# A nanobody interface on a transposase domain

The target was the Tn5 transposase dimerisation domain-containing protein of *Lujinxingia vulgaris*, possibly a single domain of it. The site was largely helical, combining nonpolar side chains with lysines and arginines.

Target sequence: MVAWNLLVIRYLGRNHEDVEASGWITPAQLAILRMKRPKIMKRKATAGRIMAAVASLGGHIKNNGPAGWQVLGRGWAHLLELEQGFLIAKQMMEEM

The starting binder was a 112-residue nanobody (VHH): EVQLVESGGGLVQAGGSLRLSCVASGINARLLYAAWYRQPPGNERDWVATIDGGKLQYADSVKGRFTVSRDNAKNTLYLQMNSLEPEDTATYYCWDGFRDIWGQGTLVTVSS

Here is the predicted structure of the unmutated complex.
């Protein structure tokens, strides 16, 4: 099952790659992508950058052509996993 | 609530060094996941270096010349910049990844 947000991110990333698209992911997901793939993400969270960062989390290698649904799906699942850990760590830090 | 303040910028000749500081102030102002970015004149803000827990990452353009470090007792993130080049001229910003907050920036100008 493909998440709606991933469908929108892929469409925008392929067709309108310079569009600012941070609204389609949570603040934690954005922070994680910036931390884990800073070379791709930079400061401005464009749809192309978000799609490329998610694909990279799924194992995409630029030399293999455009990212497909399988690698994007793996990257998205990985991002959700990282988000769970991120939110737990953030809560523990704020409680200290 | 938490504020980041960068300092240490200035004018330096090519080949020189500077050390930037980013001090986090406020309740529970720990910098666990943090980064340095820079914005050259007329360009977008771009990534320089990240400290992710204990893991360090650097942009290719600064590897071997810049070192990020953290002093947890002082809630301070540092960027040691060596062998500075004119291309390093930018406003440098500190980013707290957990809170998604930025400092005001500190200007570094590298003259030839």
């Amino acid at each position: 099952m493909v998440a709606w947000n991933l469908l929108v991110i892929r469409y925008l990333g392929r067709n309108h790659e310079d569009v600012e698209a941070s609204g389609w992911i949570t603040p934690a997901q954005l922070a994680i992508l910036r931390m884990k793939r800073p070379k791709i993400m930079k400061r401005k969270a464009t749809a192309g950058r978000i799609m490329a960062a998610v694909a990279s989390l799924g194992g995409h290698i630029k030399n293999n052509g455009p990212a497909g649904w399988q690698v994007l799906g793996r990257g998205w699942a990985h991002l959700l996993e990282l988000e769970q850990g991120f939110l737990i760590a953030k809560q523990m830090m704020e409680e200290m | 609530e938490v504020q980041l303040v960068e300092s240490g910028g200035g004018l330096v000749q090519a080949g020189g060094s500077l050390r930037l500081s980013c001090v986090a102030s406020g309740i529970n102002a720990r910098l666990l996941y943090a980064a340095w970015y820079r914005q050259p004149p007329g360009n977008e803000r771009d990534w320089v270096a990240t400290i992710d827990g204990g893991k360090l990452q650097y942009a290719d353009s600064v590897k071997g010349r810049f070192t990020v470090s953290r002093d947890n007792a002082k809630n301070t993130l540092y960027l040691q910049m060596n062998s500075l080049e004119p291309e390093d001229t930018a406003t440098y910003y500190c980013w707290d990844g957990f809170r998604d907050i930025w400092g005001q920036g500190t200007l570094v100008t590298v003259s030839s």

All structures and binding outcomes here were computed, not measured. Residues are numbered sequentially along each chain, not by an antibody scheme. Every replacement was made in the binder's parent sequence, meaning the best design up to that trial.

## The CDR3 and CDR2 loops

The first trial, Gly97Arg, gave much worse predicted binding than the parent sequence. This CDR3 glycine had only grazed the target's Ala31, Met35 and Phe86, and the variant could not be placed reliably. A positive charge was probably unwelcome on a nonpolar patch flanked by the target's Arg34 and Lys36.

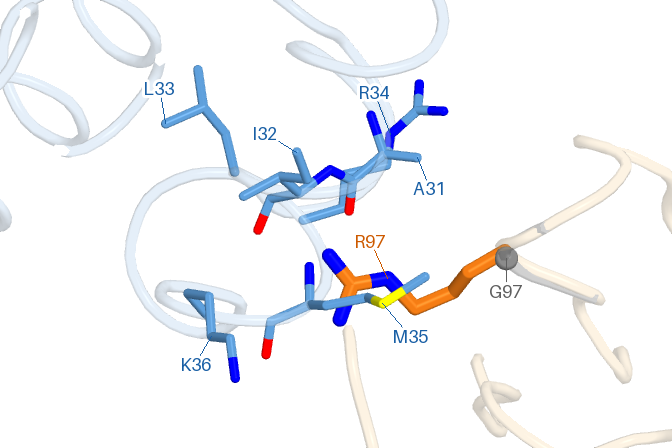
Gly97Arg laid onto the parent's pose near target residues Ala31 to Lys36, with the old side chain gray, the new one orange and the target blue. The close-ups each come from a single predicted structure, whose polar contacts are dashed; the description keeps to bonds found in a majority of the models.

The Tyr58Ser/Gly97Val variant was predicted to bind about as strongly as the parent. CDR2 position 58 remained marginal to the target's Lys39, while Val97 rested against its Met35 and Phe86. That gain may have been offset elsewhere, since the binder's Trp95 and Gln57 lost contacts with Met35.

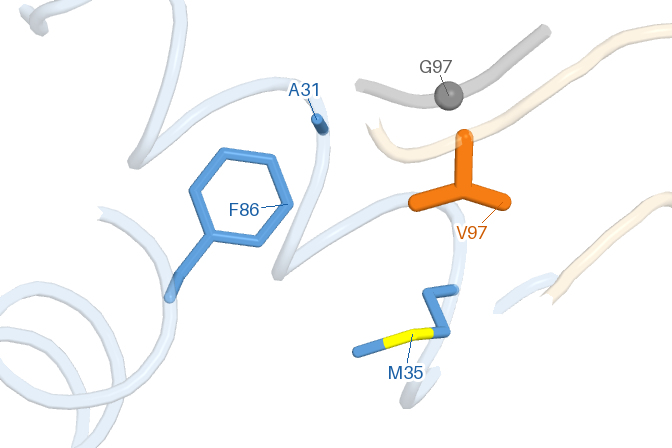
Gly97Val with target residues Ala31, Met35 and Phe86.

With Tyr58Asp, affinity was expected to stay about the same. Although aspartate can pair with lysine, it formed no salt bridge with the target's Lys39, apparently lying too far away.

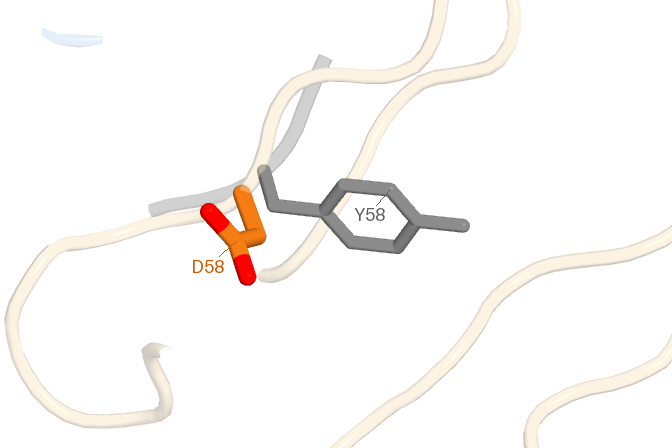
Tyr58Asp, with no target residue close enough to be drawn.

## CDR1 at the rim

According to the structural model, Leu32Val left binding essentially unaffected. Leucine had leaned on the target's Met93, whereas the shorter valine made no lasting contact.

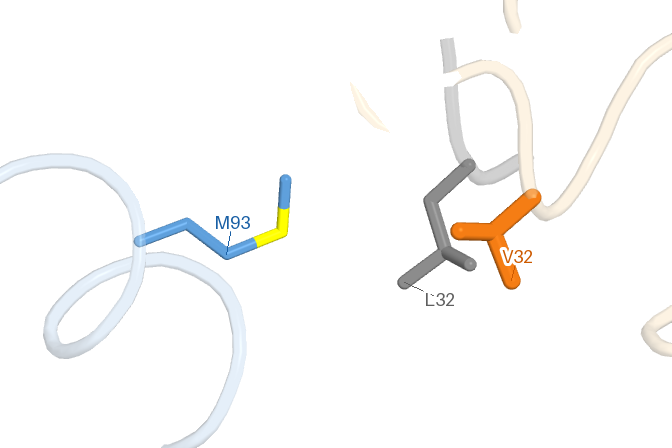
Leu32Val with target residue Met93.

For Leu32Phe, computed binding also held. The larger ring likewise failed to keep hold of the target's Met93, suggesting that this contact contributed little. The starting design remained the parent.

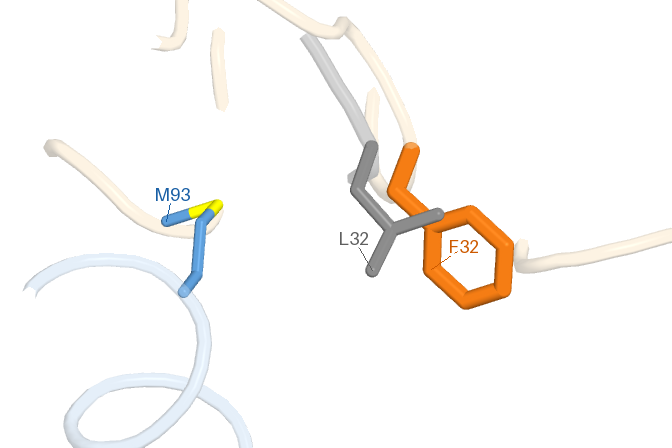
Leu32Phe with target residue Met93.

## The central helix and its neighbours

Gly97Tyr was predicted to enhance affinity greatly. Where glycine had offered no side chain, tyrosine lay against the target's Ala31, Ile32, Met35 and Phe86. Covering this nonpolar surface with a broad ring probably outweighed the contacts lost by the binder's Leu32, Tyr33 and Tyr37. This variant became the parent sequence.

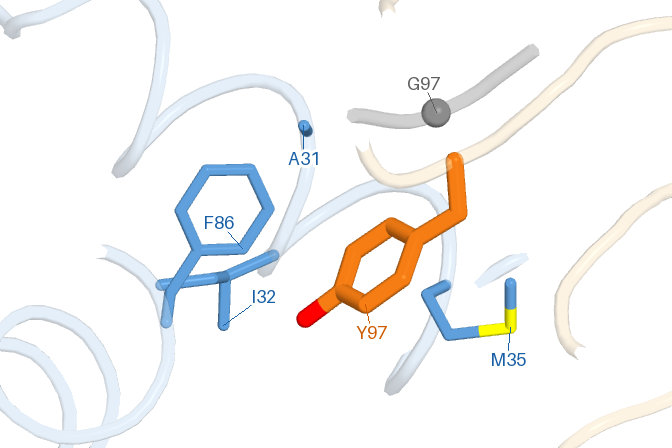
Gly97Tyr with target residues Ala31, Ile32, Met35 and Phe86.

Predicted binding after Arg99Lys was on par with the new parent's. The CDR3 arginine had lain along the target's Met93, while lysine only brushed its Lys90 and Glu94. Exchanging one long, positive side chain for another seemed to matter little.

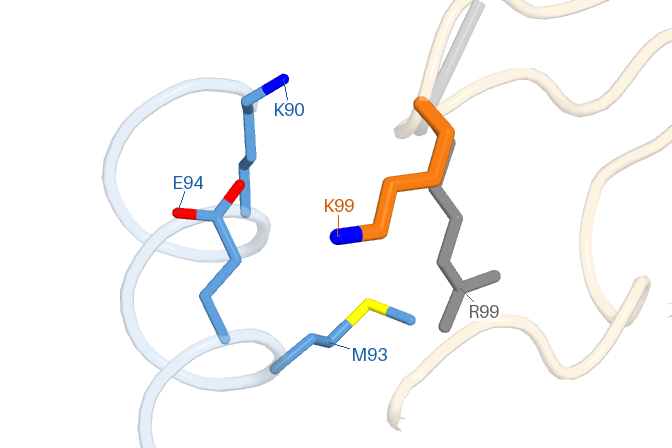
Arg99Lys with target residues Lys90, Met93 and Glu94.

The Asp52Val variant bound far less strongly in the model. Both residues touched the target's Met35 from CDR2, but only aspartate could form the salt bridge to its Lys36. Losing that charge pair was the likely cause.

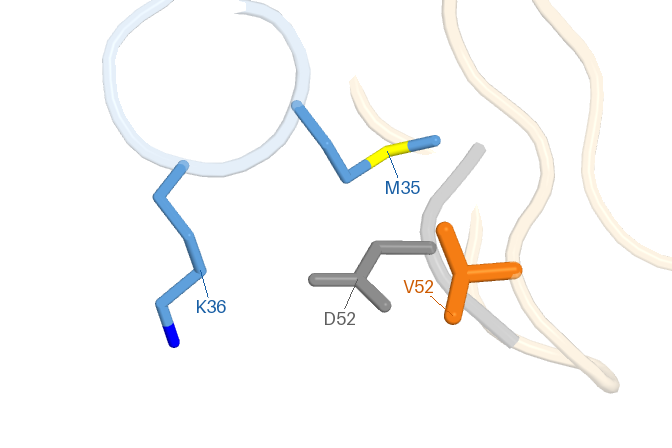
Asp52Val with target residues Met35 and Lys36.

With Tyr33Gly, affinity was expected to change little. In this parent, the CDR1 tyrosine made only glancing contact with the target's Met35, as did glycine, so there was apparently little to lose. Tyrosine was retained.

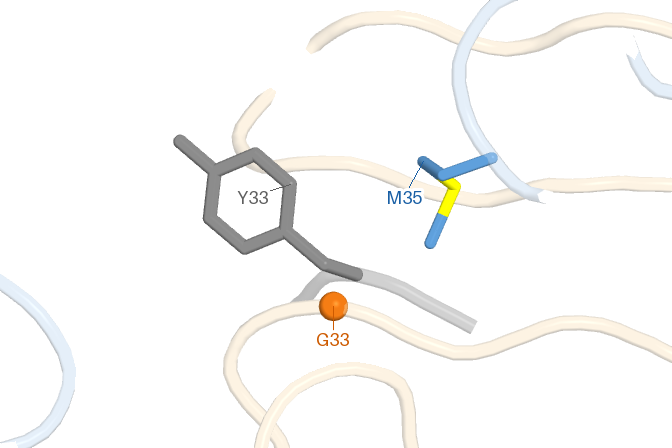
Tyr33Gly with target residue Met35.

## The flanks of the site

According to the model, Phe98Val/Arg99Leu increased binding. In CDR3, Phe98 had contacted the target's Phe86, Ala89, Lys90 and Met93, while the smaller valine kept Ala89 and Met93. Leu99 preserved arginine's contact with Met93 and took over from residue 98 a backbone hydrogen bond to Lys90. The binder's Ile27 and Asn28 also reached the target's Met96 and Met93, respectively. Removing a positive charge near Lys90 may have helped, but neither replacement was tested alone. Both entered the parent sequence.

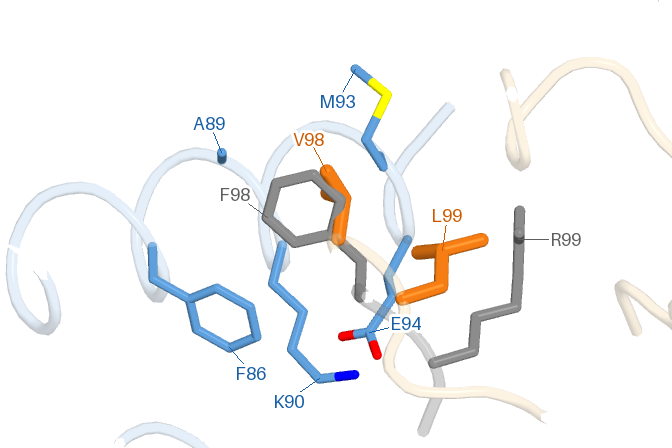
Phe98Val/Arg99Leu with target residues Phe86, Ala89, Lys90, Met93 and Glu94.

For Asn28Ile/Tyr33Trp, both in CDR1, computed binding worsened. Isoleucine still touched the target's Met93 but could not reproduce asparagine's hydrogen bond to its backbone. Tryptophan met the target's Met35 more fully than tyrosine had, yet the binder's Leu99 lost its hydrogen bond, and Ile27 and Val98 lost nonpolar contacts. Either replacement could have been responsible.

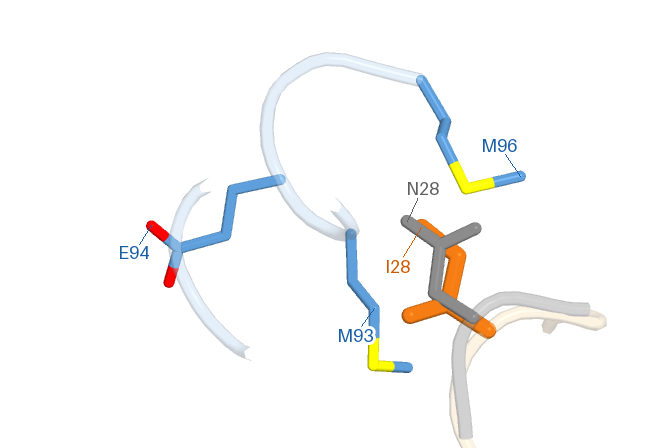
Asn28Ile with target residues Met93, Glu94 and Met96.

Asp100Tyr was predicted to reduce affinity sharply. This CDR3 aspartate, salt-bridged to the target's Arg34 in the starting design, by now only skimmed its Pro27, Ala31 and Lys90. Tyrosine pressed against Pro27, Ala28 and Ala31 and hydrogen-bonded to the Ala28 backbone. Framework contacts also shifted, with the binder's Glu44 gaining a salt bridge to the target's Arg43 and the binder's Trp47 losing a backbone hydrogen bond. These contacts did not explain so large a decline.

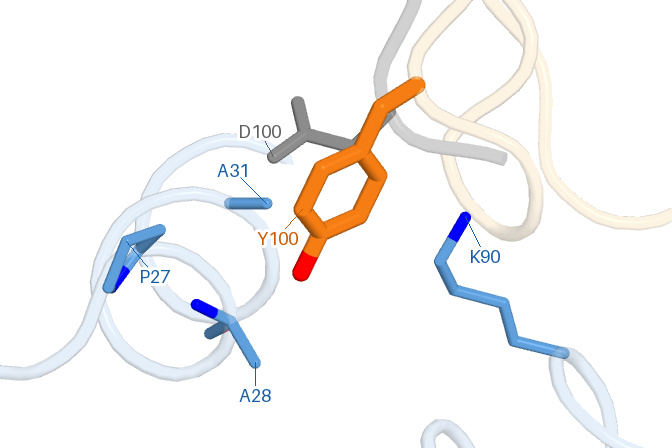
Asp100Tyr with target residues Pro27, Ala28, Ala31 and Lys90.

Predicted binding after Asp100Ile was better than the parent's. Isoleucine covered the same target residues, Pro27, Ala28 and Ala31, with the same framework shifts, and the binder's Asp52 settled against the target's Lys36. Nonpolar character alone could not account for the gain, given tyrosine's result; these small target residues may have suited a compact aliphatic group better than a long, rigid ring. Ile100 was carried forward.

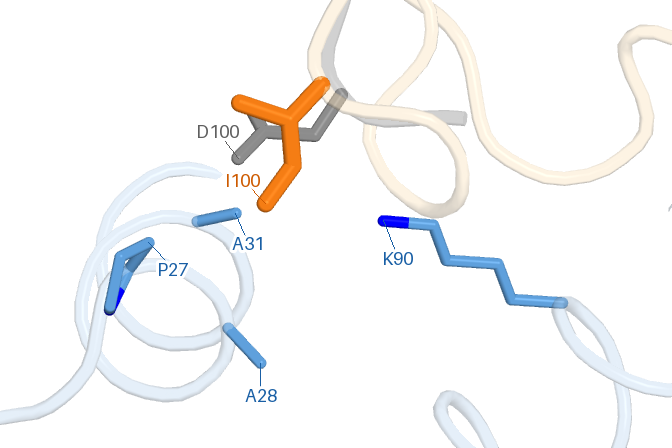
Asp100Ile with target residues Pro27, Ala28, Ala31 and Lys90.

## The loops facing the target's Met35

The Ile27Pro/Tyr33Met variant was computed to bind far less strongly than the parent. Ile27 had been peripheral to the target's Met93, while Tyr33 now rested on its Met35 and Phe86. No dependable arrangement of the complex emerged. Proline might have distorted CDR1, or methionine might have substituted poorly for the ring, but the trial could not separate these possibilities.

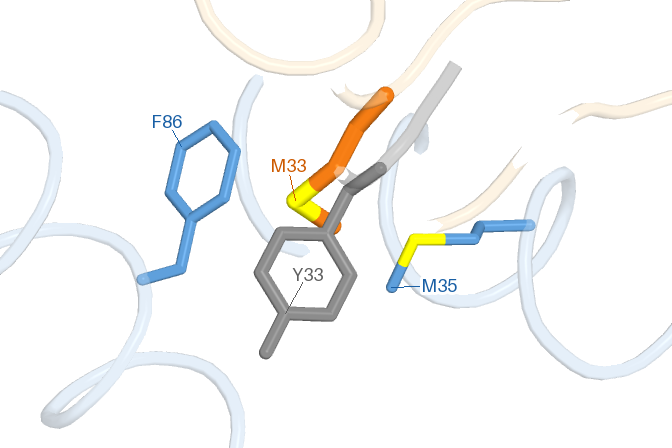
Tyr33Met with target residues Met35 and Phe86.

With the reversion Tyr97Gly, affinity was expected to fall steeply. In this parent, tyrosine covered the target's Ala31, Arg34 and Met35, a surface that glycine hardly reached. The binder's Trp95 picked up contacts with those residues but evidently could not compensate.

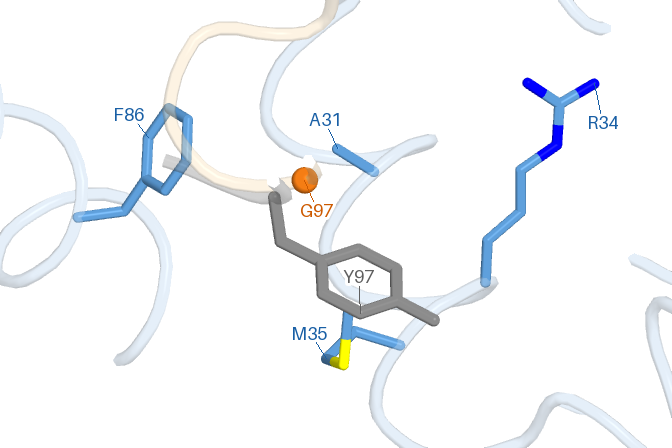
Tyr97Gly with target residues Ala31, Arg34, Met35 and Phe86.

According to the model, Asp52Leu/Tyr97Gly greatly decreased binding. It removed both the carboxylate paired with the target's Lys36 and the ring over its Ala31, Arg34 and Met35, leaving no trustworthy binding geometry. Because Tyr97Gly alone had been so costly, leucine's share was uncertain.

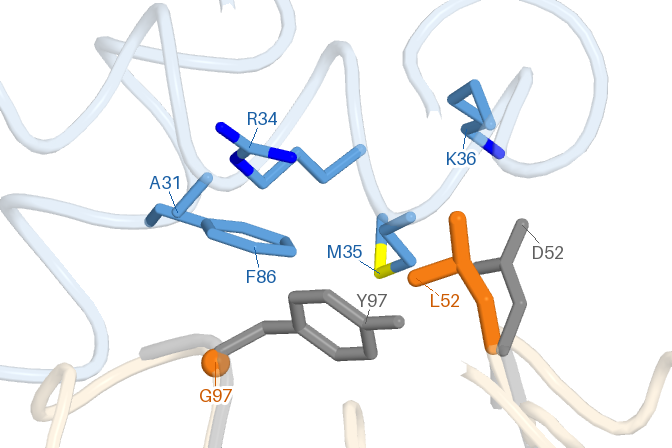
Asp52Leu/Tyr97Gly laid onto the parent's pose, with target residues Ala31, Arg34, Met35, Lys36 and Phe86.

For Tyr97Asn, computed binding worsened severely, and the variant's position on the target was unresolved. A short, polar amide was presumably a poor substitute for the ring on that largely nonpolar patch.

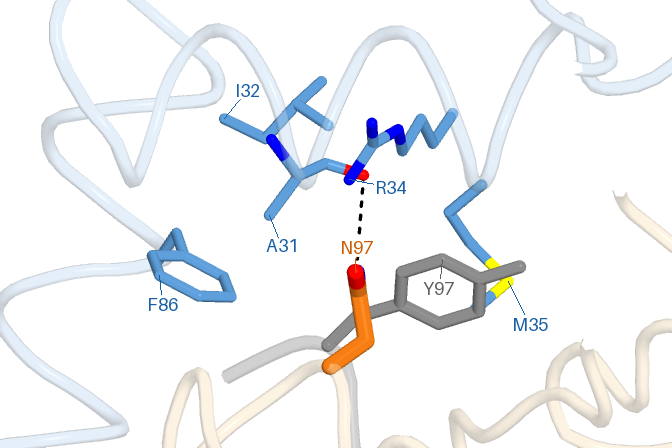
Tyr97Asn with target residues Ala31, Ile32, Arg34, Met35 and Phe86.

## The complete interface

The best design overall carried Gly97Tyr/Phe98Val/Arg99Leu/Asp100Ile, all in CDR3. Its interface was modelled with confidence, and its predicted binding was far better than that of the starting design.

Final sequence: EVQLVESGGGLVQAGGSLRLSCVASGINARLLYAAWYRQPPGNERDWVATIDGGKLQYADSVKGRFTVSRDNAKNTLYLQMNSLEPEDTATYYCWDYVLIIWGQGTLVTVSS

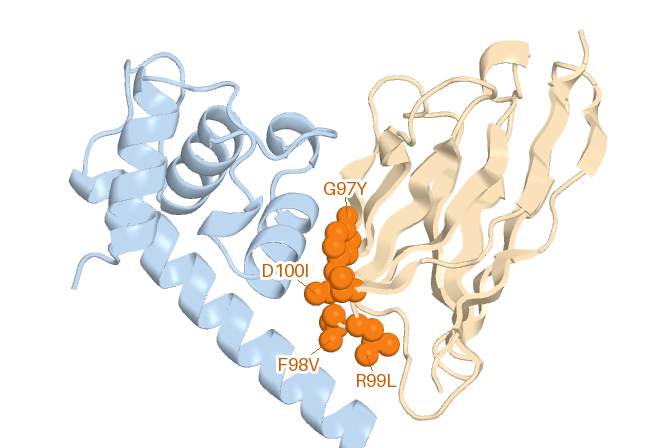
The final complex, with the target pale blue, the binder pale orange and side chains differing from the start as orange spheres.

For this target, the predictions favored a nonpolar CDR3 supported by acidic partners for the target's basic residues. Binder position 97 was best served by a large aromatic side chain over the target's Ala31, Arg34 and Met35. Position 100 suited a compact aliphatic residue against Pro27, Ala28 and Ala31, while valine and leucine at 98 and 99 were favored as a pair near the target's Met93. Position 52 appeared to need its negative charge opposite the target's Lys36. The binder's Glu44 and Asp46 also paired with the target's Arg43, and its Asp60 with Lys39, although these framework positions were never varied. Binder positions 32 and 58 tolerated the replacements tried.

The predictions argued against glycine, arginine or asparagine at 97, valine at 52 and tyrosine at 100, as well as the CDR1 combinations Asn28Ile/Tyr33Trp and Ile27Pro/Tyr33Met. They favored side chains matched in size and chemistry to each patch over those that merely added contacts.